Researcher: The target is a membrane protein from Alphaproteobacteria, or possibly one domain of it: MVAHGNQRNKWRREAFIEAYGPGRFTIGDRVINGALLVLPDRWIPLDVAKFDHLDEDILTAIKPLMDGLDILLIGTGASMALIPGYVREWALAAHMSMDPMDSGAAARTFNVLLSEERRVAALLFPV

The starting design is an antibody Fv: VH: EVQLVESGGGLVRPGRSLRLSCTVSGFIVSRAGMSWVRQAPGKGLEWISFIRSELNGGTKEYAASVKGRFTISRDDSKNIAYLQMNSLKTEDTAVYYCTRSFEFYSGNVSLIFYAVWGQGTTVTVSS VL: DIQMTQSPSSLSASVGDRVTITCRTSQDIDTLLAWYQQKPGKAPKLLIFDADVLQTGVPSRFSGSGSGTVFTLTISSLQPEDFAAYYCQQTYSLPYTFGQGTRLEIK

How does it sit?

Modeller: All structures and binding effects here come from computation, not measurement. Numbering runs sequentially along each chain, and residues without a VH or VL label are the target's.

In CDR-H3, VH F102 lies against helical D57 and A61, VH F104 against I44, L46 and I62, and VH S106 and VH L111 against loop residue W11. VH R100 forms a salt bridge with D57, and VH L55 touches D47. VL D30, VL D50 and VL D52 pair with R8, R42 and R12 respectively, while VL F49 and VL V53 cover P64 and L65.

Researcher: Each trial edits the best design so far, the parent. True or false: VH V109->L weakens binding.

Modeller: True, predicted binding is weaker, so the parent stays. The valine, in CDR-H3, has no steady target contact, and the leucine variant has no reliable pose. Contacts don't explain the loss.

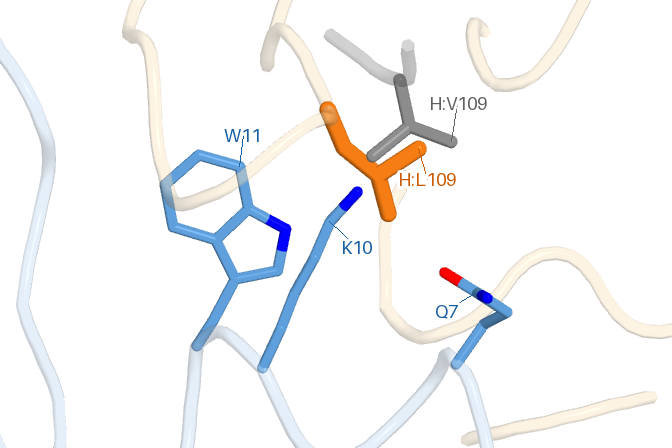
VH V109->L on the parent's pose near Q7, K10 and W11, with the old side chain gray, the new one orange and target residues blue. These views use one predicted model apiece and draw its polar contacts as dashes; the text follows the consensus of the predictions, so the two can differ.

Researcher: What consequence does VH G33->A/V109->I/L111->A have?

Modeller: Predicted binding becomes stronger, and this is the new parent. VH I109 now rests on W11, while VH 111 gives up its contact there. VH 33, in CDR-H1, has no steady contact before or after. The pose shifts: VH S53 meets D47, VH R100 pairs with D55 and VH Y105 reaches R30, while contacts from VH F102 to D57, VH F104 to L46 and VL F49 to P64 go. Isoleucine plausibly suits the flat indole of W11, but no single edit can take the credit.

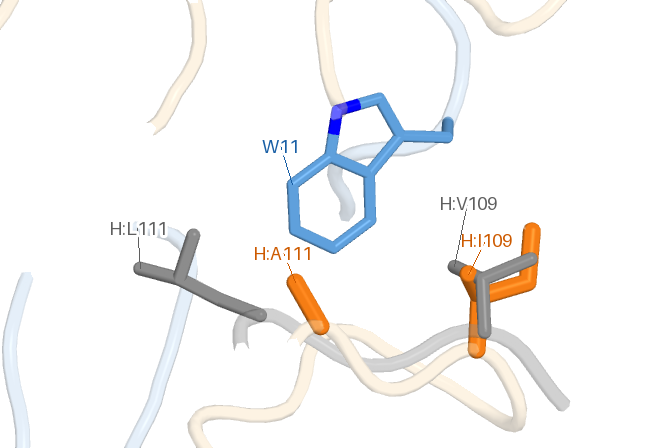
VH V109->I/L111->A beside W11, with the old binder laid onto the new pose.

Researcher: Would VH N56->D compromise the hold on the target?

Modeller: Yes, the prediction is a weaker hold, so it is dropped. This CDR-H2 asparagine grazes P45 and D47; aspartate grazes only P45. VH S53 loses its packing on D47, VH L55 on V48, and VL D28 its salt bridge with K10. The added negative charge may repel D47.

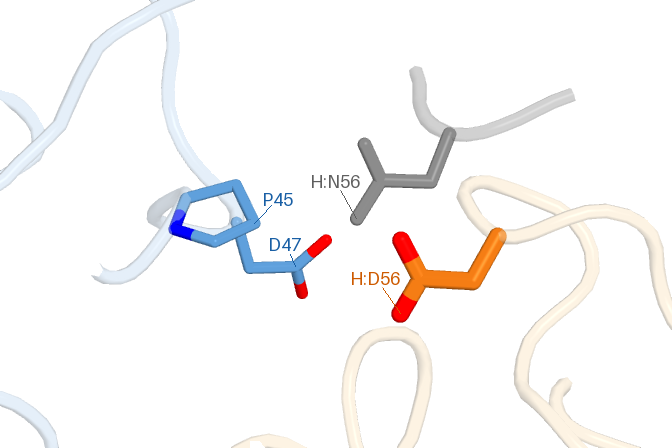
VH N56->D with P45 and D47.

Researcher: True or false: VH Y105->L/I109->V with VL D28->E weakens binding.

Modeller: True, it is predicted to be far weaker, and is discarded. In the parent, VH Y105 lies against R30, W43 and P45, its backbone hydrogen-bonded to that of W43. VH I109 covers W11, and VL D28 in CDR-L1 pairs with K10. The variant cannot be placed with confidence, and the blame can't be divided among the edits.

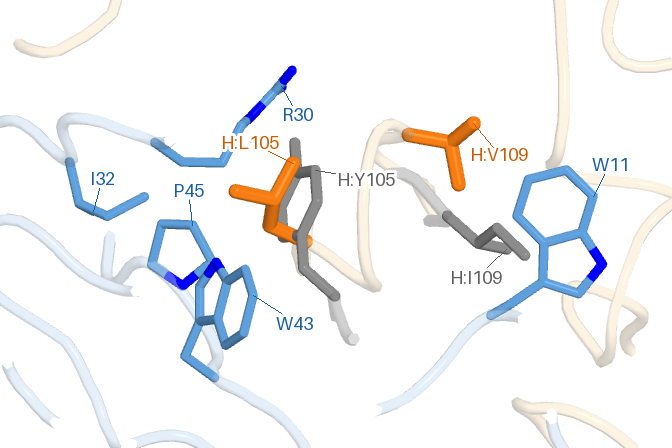
VH Y105->L/I109->V with W11, R30, I32, W43 and P45.

Researcher: What does VL T31->Q do to binding?

Modeller: Predicted binding falls sharply, so threonine stays. It hydrogen-bonds to W11 from CDR-L1, whereas the glutamine variant finds no dependable pose. Glutamine can hydrogen-bond too, but may be too long here.

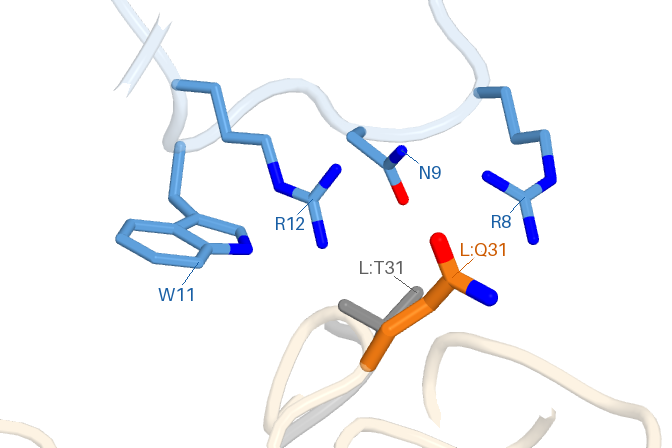
VL T31->Q on the parent's pose, with R8, N9, W11 and R12.

Researcher: Would VH F102->A loosen the hold?

Modeller: Yes, severely in the prediction, and it is not kept. The CDR-H3 phenylalanine sits against helical I58 and A61; with alanine, the pose becomes uncertain. A methyl group probably cannot cover that nonpolar patch.

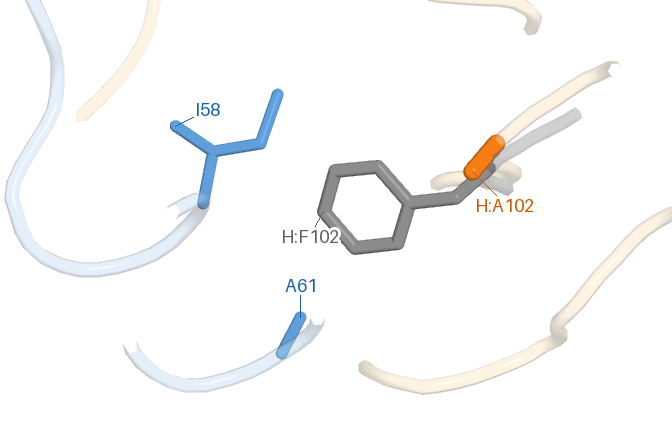
VH F102->A on the parent's pose, with I58 and A61.

Researcher: True or false: VL T31->I makes a weaker binder.

Modeller: True, a far weaker one by prediction, so the parent stands. No trustworthy pose emerges. Isoleucine keeps threonine's branching but is larger and lacks the hydroxyl for bonding to W11. Together with glutamine, this suggests the site needs something both small and polar.

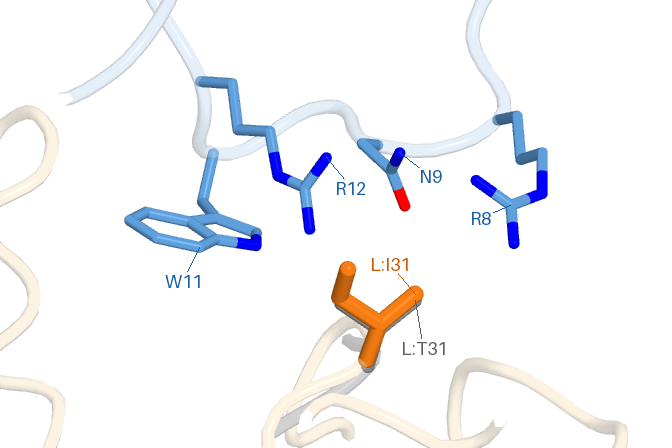
VL T31->I on the parent's pose, with R8, N9, W11 and R12.

Researcher: What follows from VH S106->W?

Modeller: Binding is expected to be much weaker, and serine stays. It nestles against W11 and R42 and hydrogen-bonds to the backbone of R13 and D41. The tryptophan variant has no convincing placement. Its bulky ring probably won't fit where that small hydroxyl does.

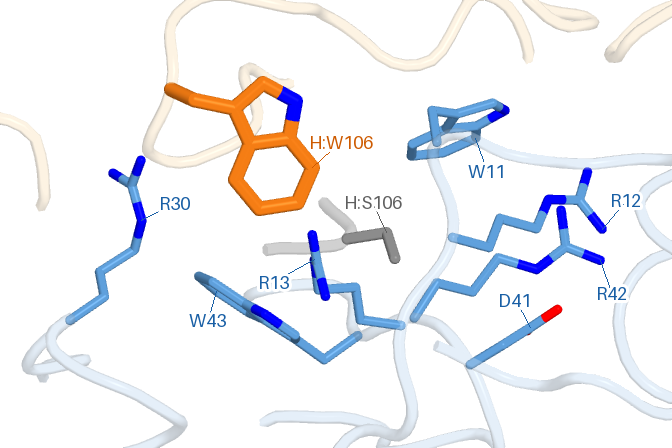
VH S106->W on the parent's pose, with W11, R12, R13, R30, D41, R42 and W43.

Researcher: Is VH Y105->V likely to compromise the hold?

Modeller: Yes, the computed hold is far weaker, so it is rejected. Tyrosine spans R30, W43 and P45, while the valine variant yields no reliable pose. Valine could still make the backbone bond to W43, so the missing ring is the likelier cause. That also fits the earlier trial containing leucine here.

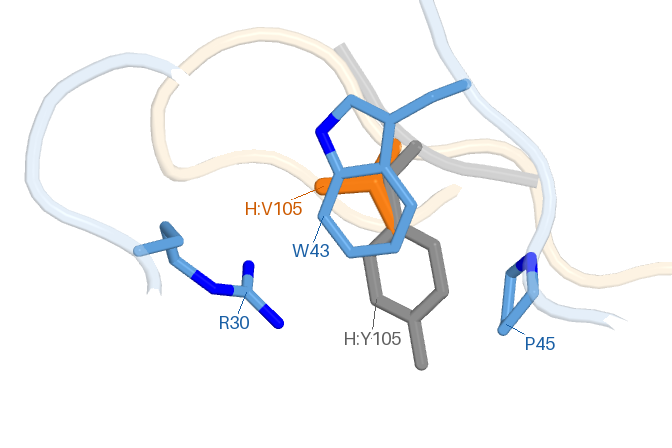
VH Y105->V with R30, W43 and P45.

Researcher: True or false: VH S53->E weakens binding.

Modeller: True, predicted binding drops steeply, and the edit is dropped. This CDR-H2 serine touches and hydrogen-bonds to D47; glutamate leaves the pose unresolved. It would replace a small donor with a longer acid facing another acid, echoing VH N56->D.

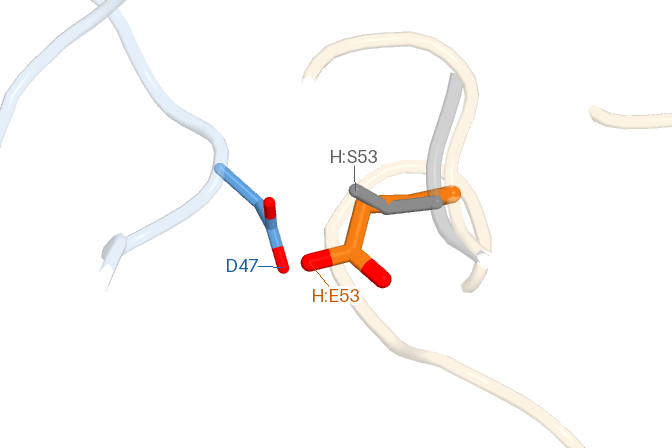
VH S53->E on the parent's pose, with D47.

Researcher: What consequence does VH F27->K have?

Modeller: Modelled binding becomes weaker, so phenylalanine stays. It only brushes D55 from CDR-H1, and lysine makes no steady contact despite its complementary charge. VL D30 gains a hydrogen bond to W11 and VL F49 regains P64, but VH R100 loses its salt bridge with D55. The ring may help shape the neighbouring loops.

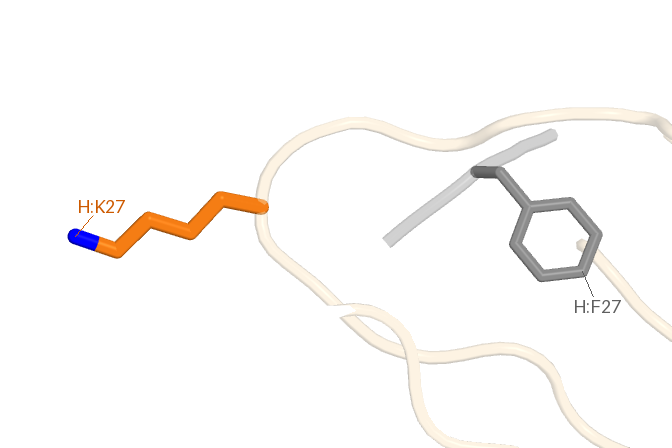
VH F27->K, with the old binder laid onto the new pose and no target residue close enough to draw.

Researcher: Would VL D30->M compromise the hold?

Modeller: Unlikely; the predicted hold stays about the same, and the parent is retained. The CDR-L1 aspartate touches K10 and W11 and hydrogen-bonds to their backbone, whereas methionine just leans on W11. VL T31 gains a hydrogen bond to R12, and VL D28 loses its pairing with K10. The gains and losses may cancel.

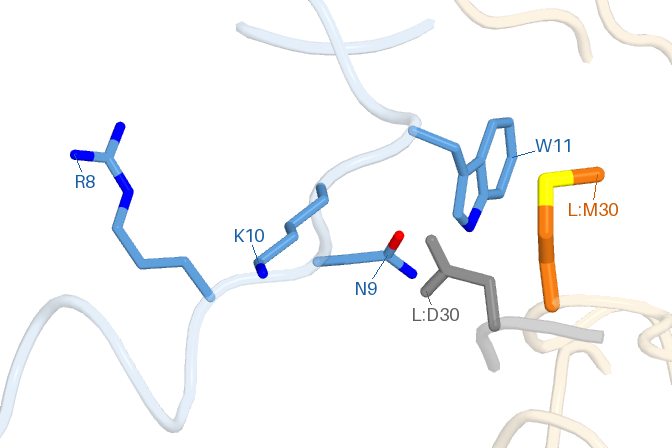
VL D30->M with R8, N9, K10 and W11.

Researcher: True or false: VH N108->Y weakens binding.

Modeller: True, greatly so in the prediction, and asparagine stays. It makes only glancing contact with D29 and R30, yet the tyrosine variant has no credible pose. Such light contacts explain little; the ring might crowd the target or reshape CDR-H3.

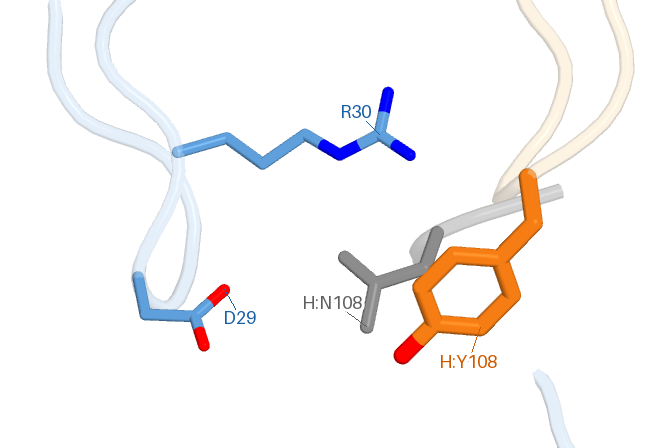
VH N108->Y with D29 and R30.

Researcher: What effect does VL D52->Q have?

Modeller: Predicted binding becomes stronger, making this the new parent. The CDR-L2 aspartate paired with R12 at the start but has no steady contact by this stage, and neither does glutamine. VL T31 gains a hydrogen bond to R12. That bond also appears with VL D30->M without a net benefit, so it may not be the whole explanation.

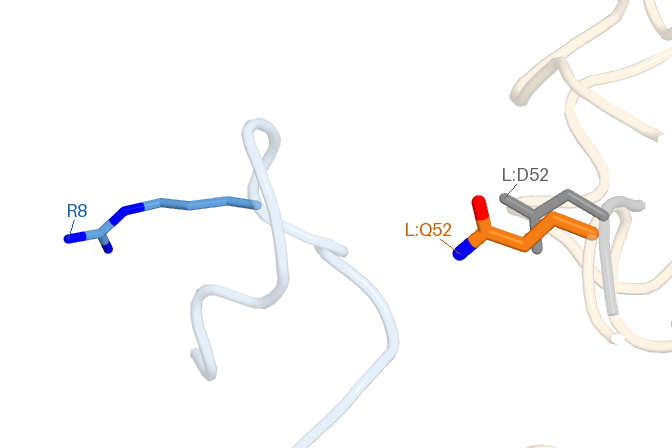
VL D52->Q with R8.

Researcher: Would VH A115->P compromise the hold?

Modeller: Unlikely; the hold is predicted to tighten, and the edit is carried forward. Alanine and proline both just skim A61, so contacts don't account for it. Proline restricts the backbone and may steady the base of CDR-H3.

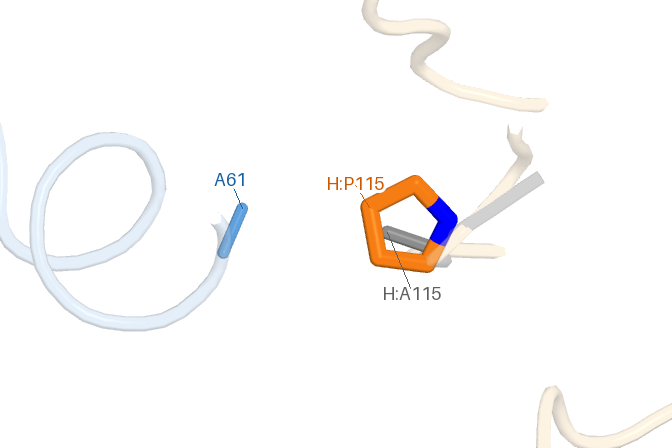
VH A115->P with A61.

Researcher: Which design is best overall?

Modeller: The one combining VH G33->A/V109->I/L111->A/A115->P with VL D52->Q: VH: EVQLVESGGGLVRPGRSLRLSCTVSGFIVSRAAMSWVRQAPGKGLEWISFIRSELNGGTKEYAASVKGRFTISRDDSKNIAYLQMNSLKTEDTAVYYCTRSFEFYSGNISAIFYPVWGQGTTVTVSS VL: DIQMTQSPSSLSASVGDRVTITCRTSQDIDTLLAWYQQKPGKAPKLLIFDAQVLQTGVPSRFSGSGSGTVFTLTISSLQPEDFAAYYCQQTYSLPYTFGQGTRLEIK

It is predicted to bind far better than the start, though its modelled interface is only moderately certain.

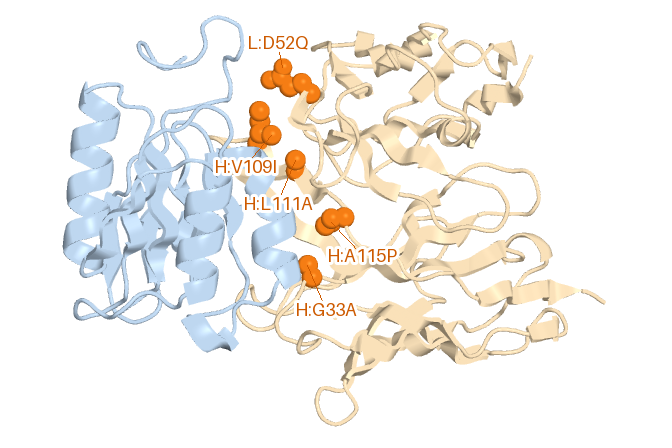
The whole final complex, with the target pale blue, the binder pale orange and side chains that differ from the start as orange spheres.

Researcher: So what does this target want from a binder?

Modeller: The predictions favor an interface centred on CDR-H3, with aromatic rings at VH 102 against I58 and A61, and at VH 105 across R30, W43 and P45. VH F104 lies on R42 and I44, and VH I109 on W11. Small hydroxyl side chains suit the hydrogen-bonding sites: VH S53 at D47, VH S106 at the D41 backbone, and VL T31, now at R12.

Complementary charges flank these, with VH R100 pairing with D55 and D57, VL D50 with R12 and R42, and VL D30 with R12, although that position tolerated methionine earlier. Glutamine at VL 52 and proline at VH 115 are favored despite little direct contact.

The predictions argue against acids near D47, smaller aliphatic replacements for the rings at VH 102 and VH 105, larger side chains at VH 106, VH 108 or VL 31, lysine at VH 27, and leucine alone at VH 109.